The starting design is a 92-residue minibinder aimed at a bacterial L-rhamnose mutarotase.

Target sequence: MKCRMFSAFRLKPESVPEYVRLHQQVWPELLQVYREAGITQISCFLNGCDVVVYSEYEQEVYQQAKESLSHNSIELRWQALMQTLRDPYFQVLRFEEIFHMSALEGNL

Starting binder: QRLSPRLARRARRILEVARRLKEEGFEAGSRRLFLGLNQLEVRLKYALKTGEDPARARRTIAEFERTRREFEAVQRGEIEDNDEDYEYEREF

The two are predicted to dock like this:
């Protein structure tokens, strides 16, 4: 079953160029870790200092992989790096999905 | 603006502890506690740079010391880490 996730946070103004640069070449090892964990889509959108992240994952694969992913050193280093770029006083926002429409049945 | 000299010294001592913990390969332990300490370090660096909100800087120092004690107790096997849902806060 494919699930969707949406979150938002803010970057420190001086960190915006580095955040963008890092997303021009996300570590290939990290992308592989996420693929193996069932994460099938990640999109990051930026407006000024505000970032929104949309992702999709296969629930069954992700649930099996959660424990291993939580202890993965590559993922942990990426998370720590991201913490250094964001506004340390802006609480990450998580959103409840209240509507979904797919134009193509069963695959969107 | 700047933090008082005494508060700034406390903050810098905490940052030195944070650096040493990272050098010891600390990230292999509790994800929640590691990322929590890293975020508190970032907050202290910001407070030193800007001098804003000394009361928040003091609270951050206290929280770092509490979180570090919890981390050390988990490492020594004295308490169990309850890190069940922390991955929900993944950033990319």
């Amino acid at each position: 079953m494919k699930c969707r996730m949406f979150s938002a946070f803010r970057l420190k103004p001086e960190s915006v160029p580095e955040y963008v640069r890092l997303h021009q070449q996300v570590w290939p090892e990290l992308l592989q870790v996420y693929r193996e964990a069932g994460i099938t889509q990640i999109s990051c959108f930026l407006n000024g200092c505000d970032v929104v992240v949309y992702s999709e994952y296969e629930q069954e694969v992700y649930q099996q992989a959660k424990e291993s992913l939580s202890h993965n050193s590559i993922e942990l280093r990426w998370q720590a790096l991201m913490q250094t770029l964001r506004d340390p006083y802006f609480q990450v926002l998580r959103f409840e999905e209240i509507f979904h429409m797919s134009a193509l049945e069963g695959n969107l | 603006q700047r933090l008082s000299p005494r508060l700034a010294r406390r903050a810098r001592r905490i940052l030195e502890v944070a650096r040493r913990l990272k050098e010891e390969g600390f990230e292999a332990g509790s994800r929640r506690l590691f990322l929590g300490l890293n975020q508190l370090e970032v907050r202290l660096k910001y407070a030193l740079k800007t001098g804003e909100d000394p009361a928040r800087a003091r609270r951050t120092i206290a929280e770092f010391e509490r979180t570090r004690r919890e981390f050390e107790a988990v490492q020594r096997g004295e308490i169990e880490d309850n890190d069940e849902d922390y991955e929900y806060e993944r950033e990319f």

All structures here are models, and every effect on binding comes from computation rather than experiment.

The binder's second helix lies along the target's helical residues L76 to T84 and continues past the target loop carrying P88 and Y89. The binder's tail reaches into a neighbouring site, where its last residue, F92, sits among target H23, V26, L31, Y34, I42 and C44. Every edit below is to the binder, and each variant is made from and compared with the current lead, initially this design.

## Variant 1: N38Q+A47M

In helix 2, N38 hydrogen-bonds to target Q83 and the backbone of A80, while A47 has no steady contact. Is N38Q+A47M predicted to bind tighter, looser or the same?

Much looser, with no reliable bound arrangement. Glutamine may be too long for asparagine's hydrogen bonds, though A47M could also be responsible.

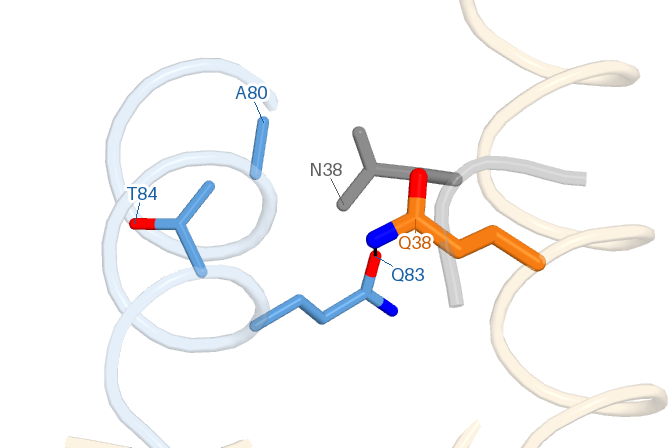
N38Q near target A80, Q83 and T84, with the old side chain gray, the new one orange and target residues blue. Dashes in these pictures mark polar contacts in a single prediction; a bond that most other predictions lack is treated as absent in the text.

## Variant 2: Y88K

The tail's Y88 rests against target R94 and makes a backbone hydrogen bond to it. Would Y88K be expected to outcompete the current lead?

Yes, plausibly it would, and it becomes the lead. Lysine keeps only the backbone bond, but elsewhere binder G29 bonds to target H71, and binder R31 gains contacts with target L76 and the S70 backbone. The benefit may come from the binder settling differently.

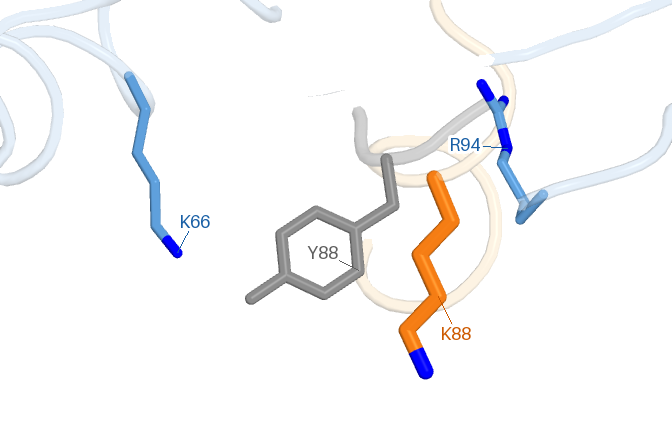
Y88K beside target K66 and R94.

## Variant 3: F26V+R56K+E91R+F92L

F26 in helix 1 touches target S73, L76 and R77, and R56 in helix 3 touches target Y89. E91 contacts target F9, Q79, V92 and R94, and F92 occupies its pocket. Is F26V+R56K+E91R+F92L a good or bad idea for predicted binding?

A bad idea, as modelled binding drops. K56 keeps its contact, but V26 loses hold and R91 swings toward target M5, I39 and S55. L92 touches target Y34, I42 and V53 but leaves H23. Shrinking both aromatic residues is a plausible cause, though no edit is isolated.

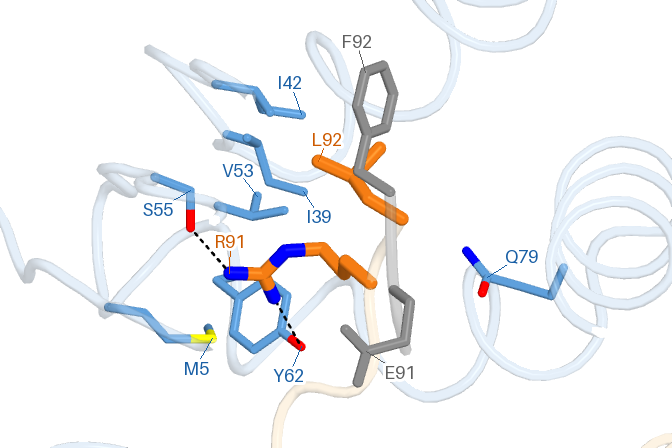
F92L and E91R among target M5, I39, I42, V53 and S55.

## Variant 4: F34R+N38Y+K49E+F92D

Binder F34 covers target L76 and A80, N38 bonds to target A80 and Q83, K49 pairs with target E14, and F92 is in its pocket. Does F34R+N38Y+K49E+F92D gain or lose predicted affinity?

It loses a great deal, and no dependable complex emerges. Aspartate in a largely nonpolar pocket is an obvious suspect, but so are glutamate facing target E14 and a bulky ring at 38.

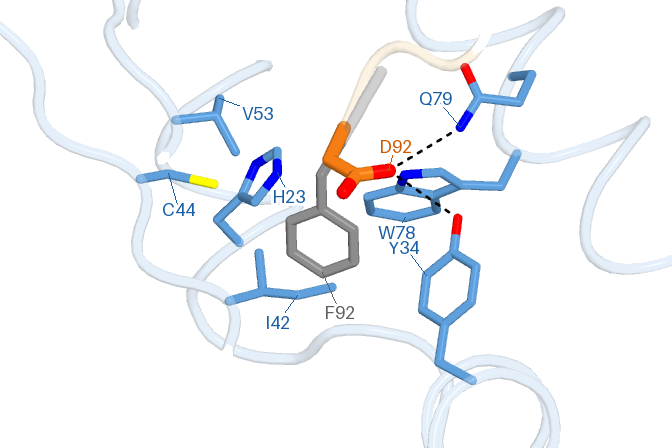
F92D among target H23, Y34, I42, C44 and W78.

## Variant 5: G29Y

G29, in the loop before helix 2, makes a backbone hydrogen bond to target H71. Is G29Y predicted to bind less well than the current lead?

Yes, less well. Tyrosine finds no steady partner, and neighbouring F26 and R31 lose contacts with target R77 and the S70 backbone. The turn may need a backbone shape that glycine adopts most easily.

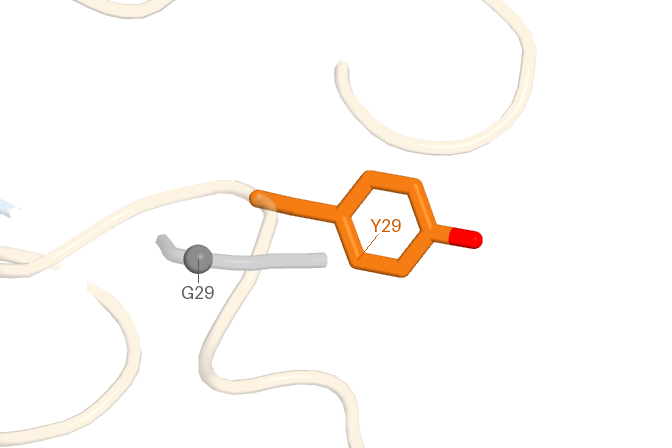
G29Y, with no target residue close enough to be drawn.

## Variant 6: L35V+Q39V

L35 nestles among target L76, Q79, A80 and Q83, while Q39 only grazes target Q83 and R86. What does L35V+Q39V do to predicted complex formation?

It strongly disfavours it, leaving no credible docked structure. Valine is shorter than leucine and less suited to helices, so the pair may both strip out central packing and unsettle helix 2.

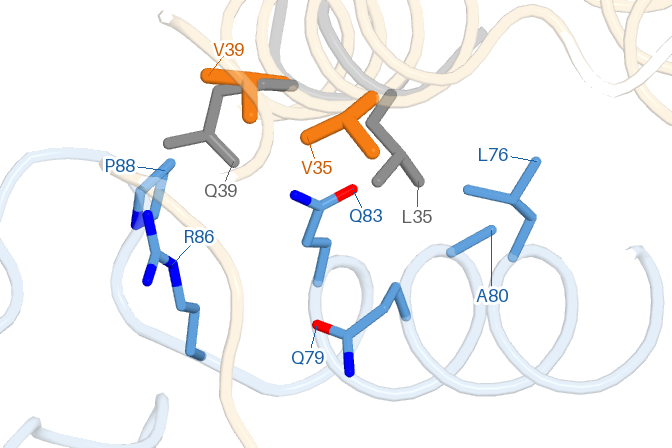
L35V and Q39V facing target L76, Q79, A80, Q83 and R86.

## Variant 7: E91V

E91 touches target F9 and V92, forms a salt bridge with R94 and bonds through its backbone to Q79. Should E91V give tighter, looser or the same binding in the model?

About the same. Valine keeps the backbone bond and lies against target F9, M82, R86 and V92. Nonpolar contact may make up for the lost salt bridge.

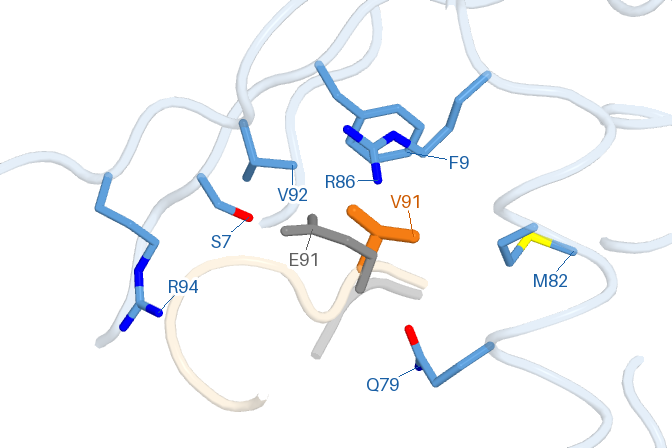
E91V near target F9, Q79, M82, R86, V92 and R94.

## Variant 8: E91D

E91D shortens the same side chain, which pairs with target R94, while keeping its charge. Would it be expected to outcompete the current lead?

Plausibly not; they look evenly matched. Aspartate pairs with target R86 instead and retains the backbone bond to Q79. Either target arginine seems an acceptable partner.

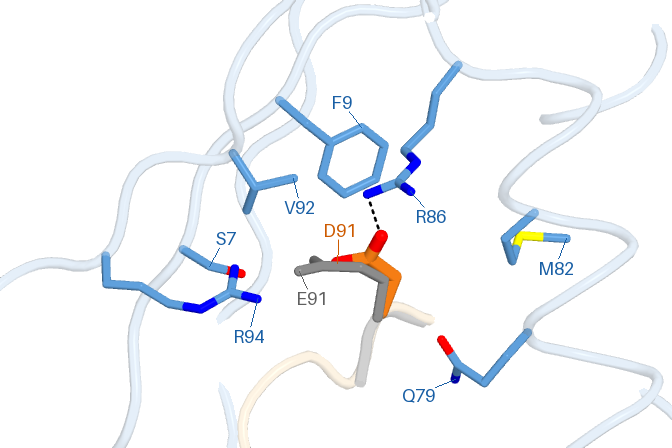
E91D near target F9, Q79, R86 and R94.

## Variant 9: R43Y

R43 in helix 2 lies across target P88 and Y89 and hydrogen-bonds to both. Is R43Y a good or bad idea for predicted binding?

A very bad idea, with a steep modelled drop. Tyrosine keeps most of those contacts but loses the bond to target Y89, and distant binder F26 and G29 also lose contacts. The rigid ring may tilt the binder, though the local changes hardly explain so large an effect.

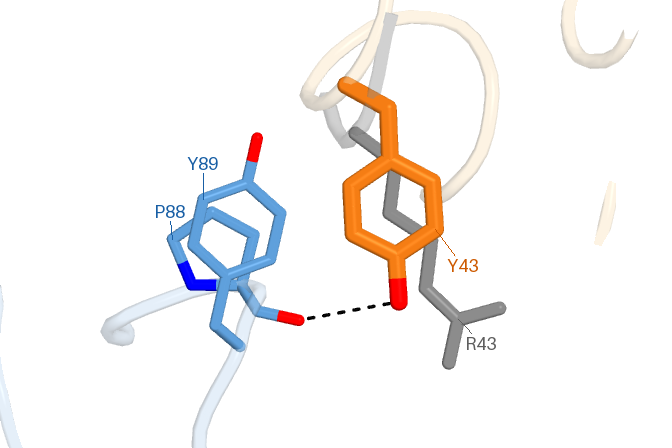
R43Y against target P88 and Y89.

## Variant 10: Y46G

One helical turn along, Y46 touches target K12, P88 and Y89. Does Y46G gain or lose predicted affinity?

Neither; it is about unchanged. Glycine makes no steady contact, while binder Y86 picks up target Y62 and L69. Either the ring at 46 contributes little or adjustments elsewhere compensate.

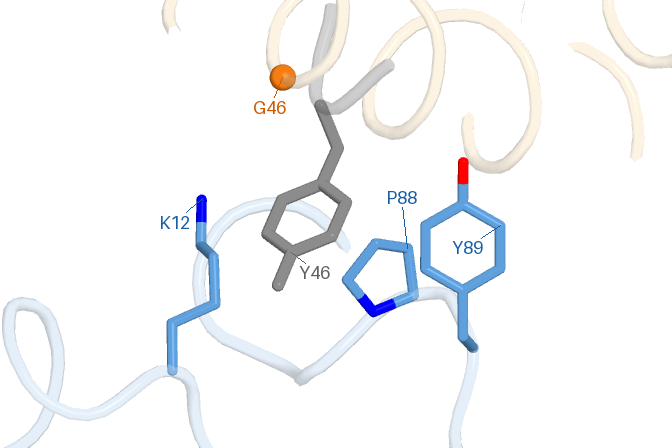
Y46G beside target K12, P88 and Y89.

## Variant 11: F34S+E91Q

Binder F34 covers target L76 and A80, and E91 has its salt bridge to target R94. Is F34S+E91Q predicted to bind less well than the current lead?

No, about as well. Serine merely brushes target L76, but binder F26 now reaches A80 and may cover the vacancy. Glutamine keeps target F9, V92 and the Q79 bond, again suggesting that the charge at 91 is dispensable.

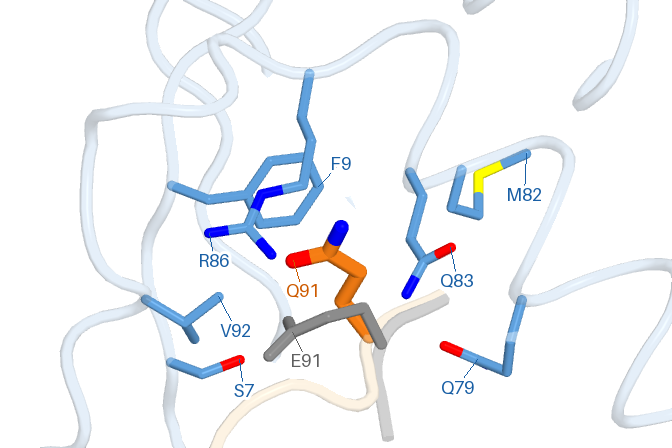
E91Q near target F9, Q79, R86 and V92.

## Variant 12: K88Y+E89V

K88 has a backbone bond to target R94, and E89 makes only glancing contact with target Q79 and R94. How should K88Y+E89V affect modelled complex formation?

It is predicted to favour it, and this variant becomes the lead. The restored tyrosine takes a new position against target S70, L76 and Q79, hydrogen-bonding to E75, while V89 meets target V92. Tyrosine had earlier lost out to lysine, so its value probably depends on how the neighbouring residue arranges the tail.

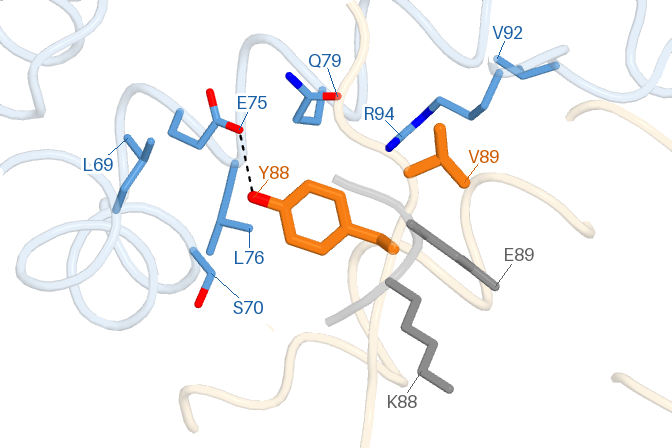
K88Y and E89V near target S70, E75, L76, Q79 and V92, with the old binder laid onto the new pose.

## Variant 13: Q39L+V42F+Y46H+E91K

Q39 skims target Q83 and R86, V42 fits against target T84 and P88, and Y46 touches target K12, P88 and Y89. E91 now pairs with target R86. Is predicted binding for Q39L+V42F+Y46H+E91K tighter, looser or the same?

Much looser. L39 and H46 touch target P88, F42 keeps only T84, and K91 brings a positive charge close to R86. Crowding at 42 and charge repulsion at 91 are both possible causes.

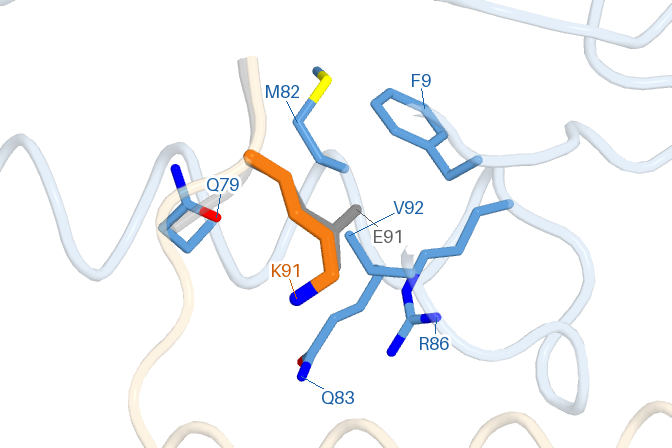
E91K near target Q79, M82, R86 and V92.

## Variant 14: E91K

Besides its salt bridge to target R86, E91 touches M82 and bonds to Q79. Would E91K alone be expected to outcompete the current lead?

Plausibly not; the two look level. Lysine keeps the backbone bond and lies along target R86 and V92 despite the like charge. The previous loss therefore points toward the helix edits. Since position 46 tolerated even glycine, V42F and Q39L are the likelier causes.

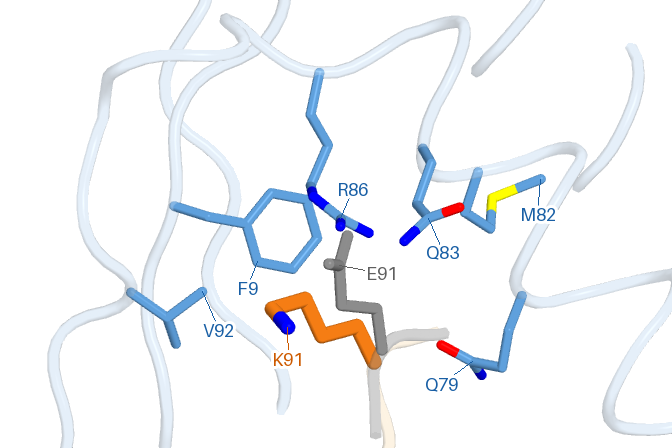
E91K on its own, beside target Q79, R86 and V92.

## Variant 15: F26W+V42I+V89P+R90D

F26 touches target S73 and R77, V42 meets target T84 and P88, and V89 meets target V92. R90 contacts target Y62 and L69 and pairs with E75. Is F26W+V42I+V89P+R90D a good or bad idea for predicted binding?

A very bad idea, as modelled affinity falls sharply. The binder shifts, W26 loses contact, I42 trades target P88 for Q83, and P89 makes only faint contacts. D90 turns toward target S7, V92 and R94. Extra bulk and a rerouted tail could each be at fault.

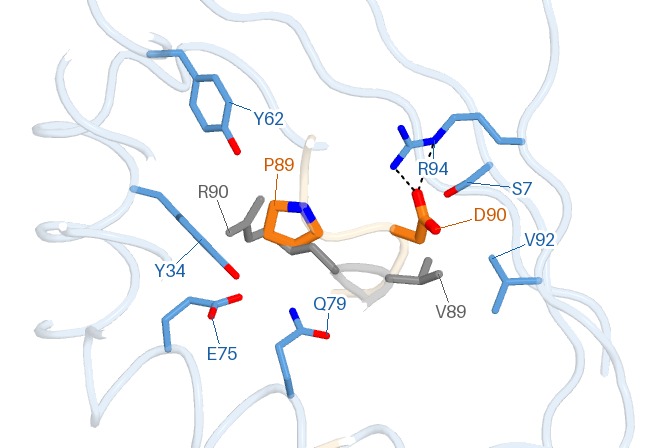
R90D and V89P near target S7, Y62, E75, V92 and R94.

## Variant 16: K45E+R68K+R90P+E91V

K45 in helix 2 and R68 in helix 3 make no steady target contact. R90 pairs with target E75, and E91 with target R86. Does K45E+R68K+R90P+E91V gain or lose predicted affinity?

It gains, and becomes the lead. E45 and K68 stay clear of the target, and P90 only brushes target E75 and Q79. V91 sits among target F9, M82, R86 and V92, while binder E23 and F34 gain contacts with target R77. Proline may stiffen the tail in a useful shape. E91V alone was neutral in an earlier lead, and no single edit can be credited here.

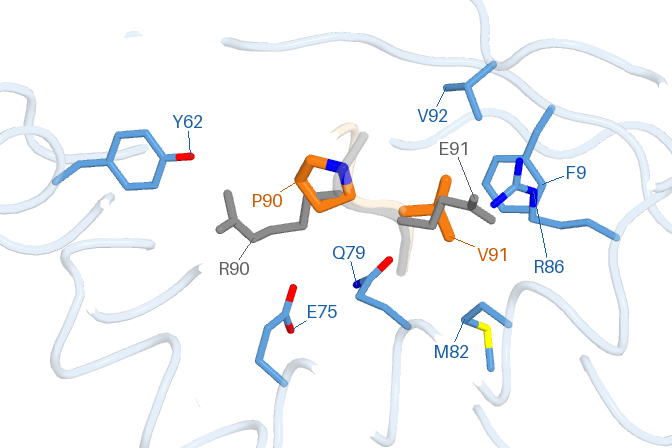
E91V and R90P near target F9, E75, Q79, M82, R86 and V92.

## Variant 17: R31G+R43N+E87R+V89I

R31 holds target S70 and H71, and R43 spans target P88 and Y89. E87 pairs with target R94, and V89 touches target V92. Is R31G+R43N+E87R+V89I predicted to bind less well than the current lead?

Yes, far less well. G31 and N43 scarcely reach the target, R87 sets its charge against target R94, and I89 moves toward target M5, I39 and Y62. Loosening helix 2 at both arginines while adding repulsion could explain the loss.

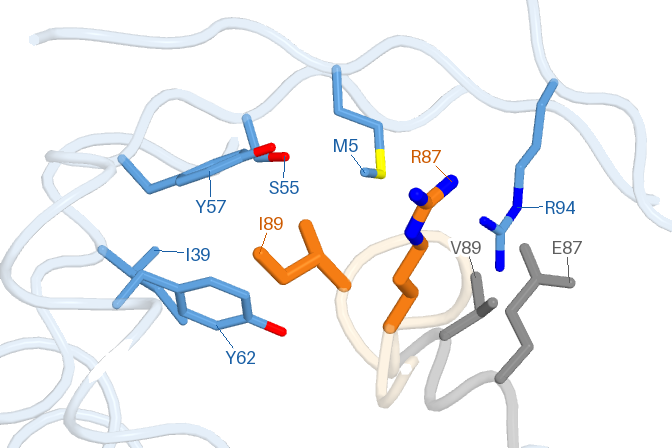
V89I and E87R near target M5, I39, Y62 and R94, with the old binder laid onto the new pose.

## Variant 18: V89D

V89 makes a nonpolar contact with target V92. What is the predicted effect of V89D on complex formation?

It leaves it essentially unaffected, so valine stays. Aspartate forms a salt bridge with target R94, and binder P90 gains contacts with Q79 and R94, apparently an even trade.

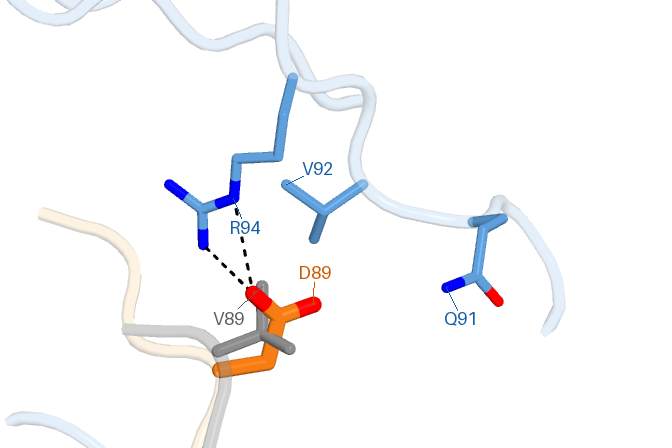
V89D beside target Q91, V92 and R94.

## What the predictions favor

The best design is variant 16, which carries K45E+R68K+E89V+R90P+E91V relative to the start, with tyrosine back at 88. It has a confidently modelled interface and far better predicted binding than the starting design.

Final binder: QRLSPRLARRARRILEVARRLKEEGFEAGSRRLFLGLNQLEVRLEYALKTGEDPARARRTIAEFERTKREFEAVQRGEIEDNDEDYEYVPVF

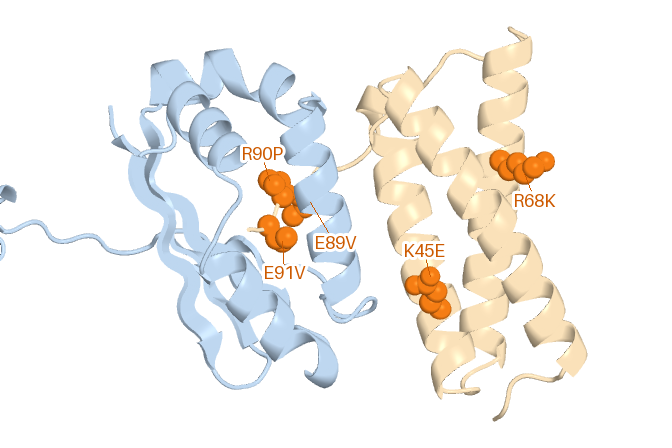
The whole final complex, with the target pale blue, the binder pale orange and side chains that differ from the start as orange spheres.

The predictions favor a closely fitted helix 2: leucine at 35 against target L76 to Q83, asparagine at 38 bonding to target A80 and Q83, compact valine at 42 beside target T84 and P88, and arginine at 43 across target P88 and Y89. They also favor phenylalanine at 26, glycine at 29, and phenylalanine at 92 in the largely nonpolar pocket. Of these, only 29 and 43 were tested by single edits, so the others are inferences from combinations.

In the tail, the best model has tyrosine at 88 bonding to target E75, proline at 90, and a backbone bond from 91 to target Q79. The side chain at 91 can be nonpolar, polar or charged, 89 accepts valine or aspartate, and the rings at 34 and 46 appear dispensable.

The models argue against tyrosine at 29 or 43. Less certainly, they warn against added bulk at 38 or 42, shortening 31 or 35, a small or charged residue at 92, and charge reversals at 49 or 87, which face target E14 and R94.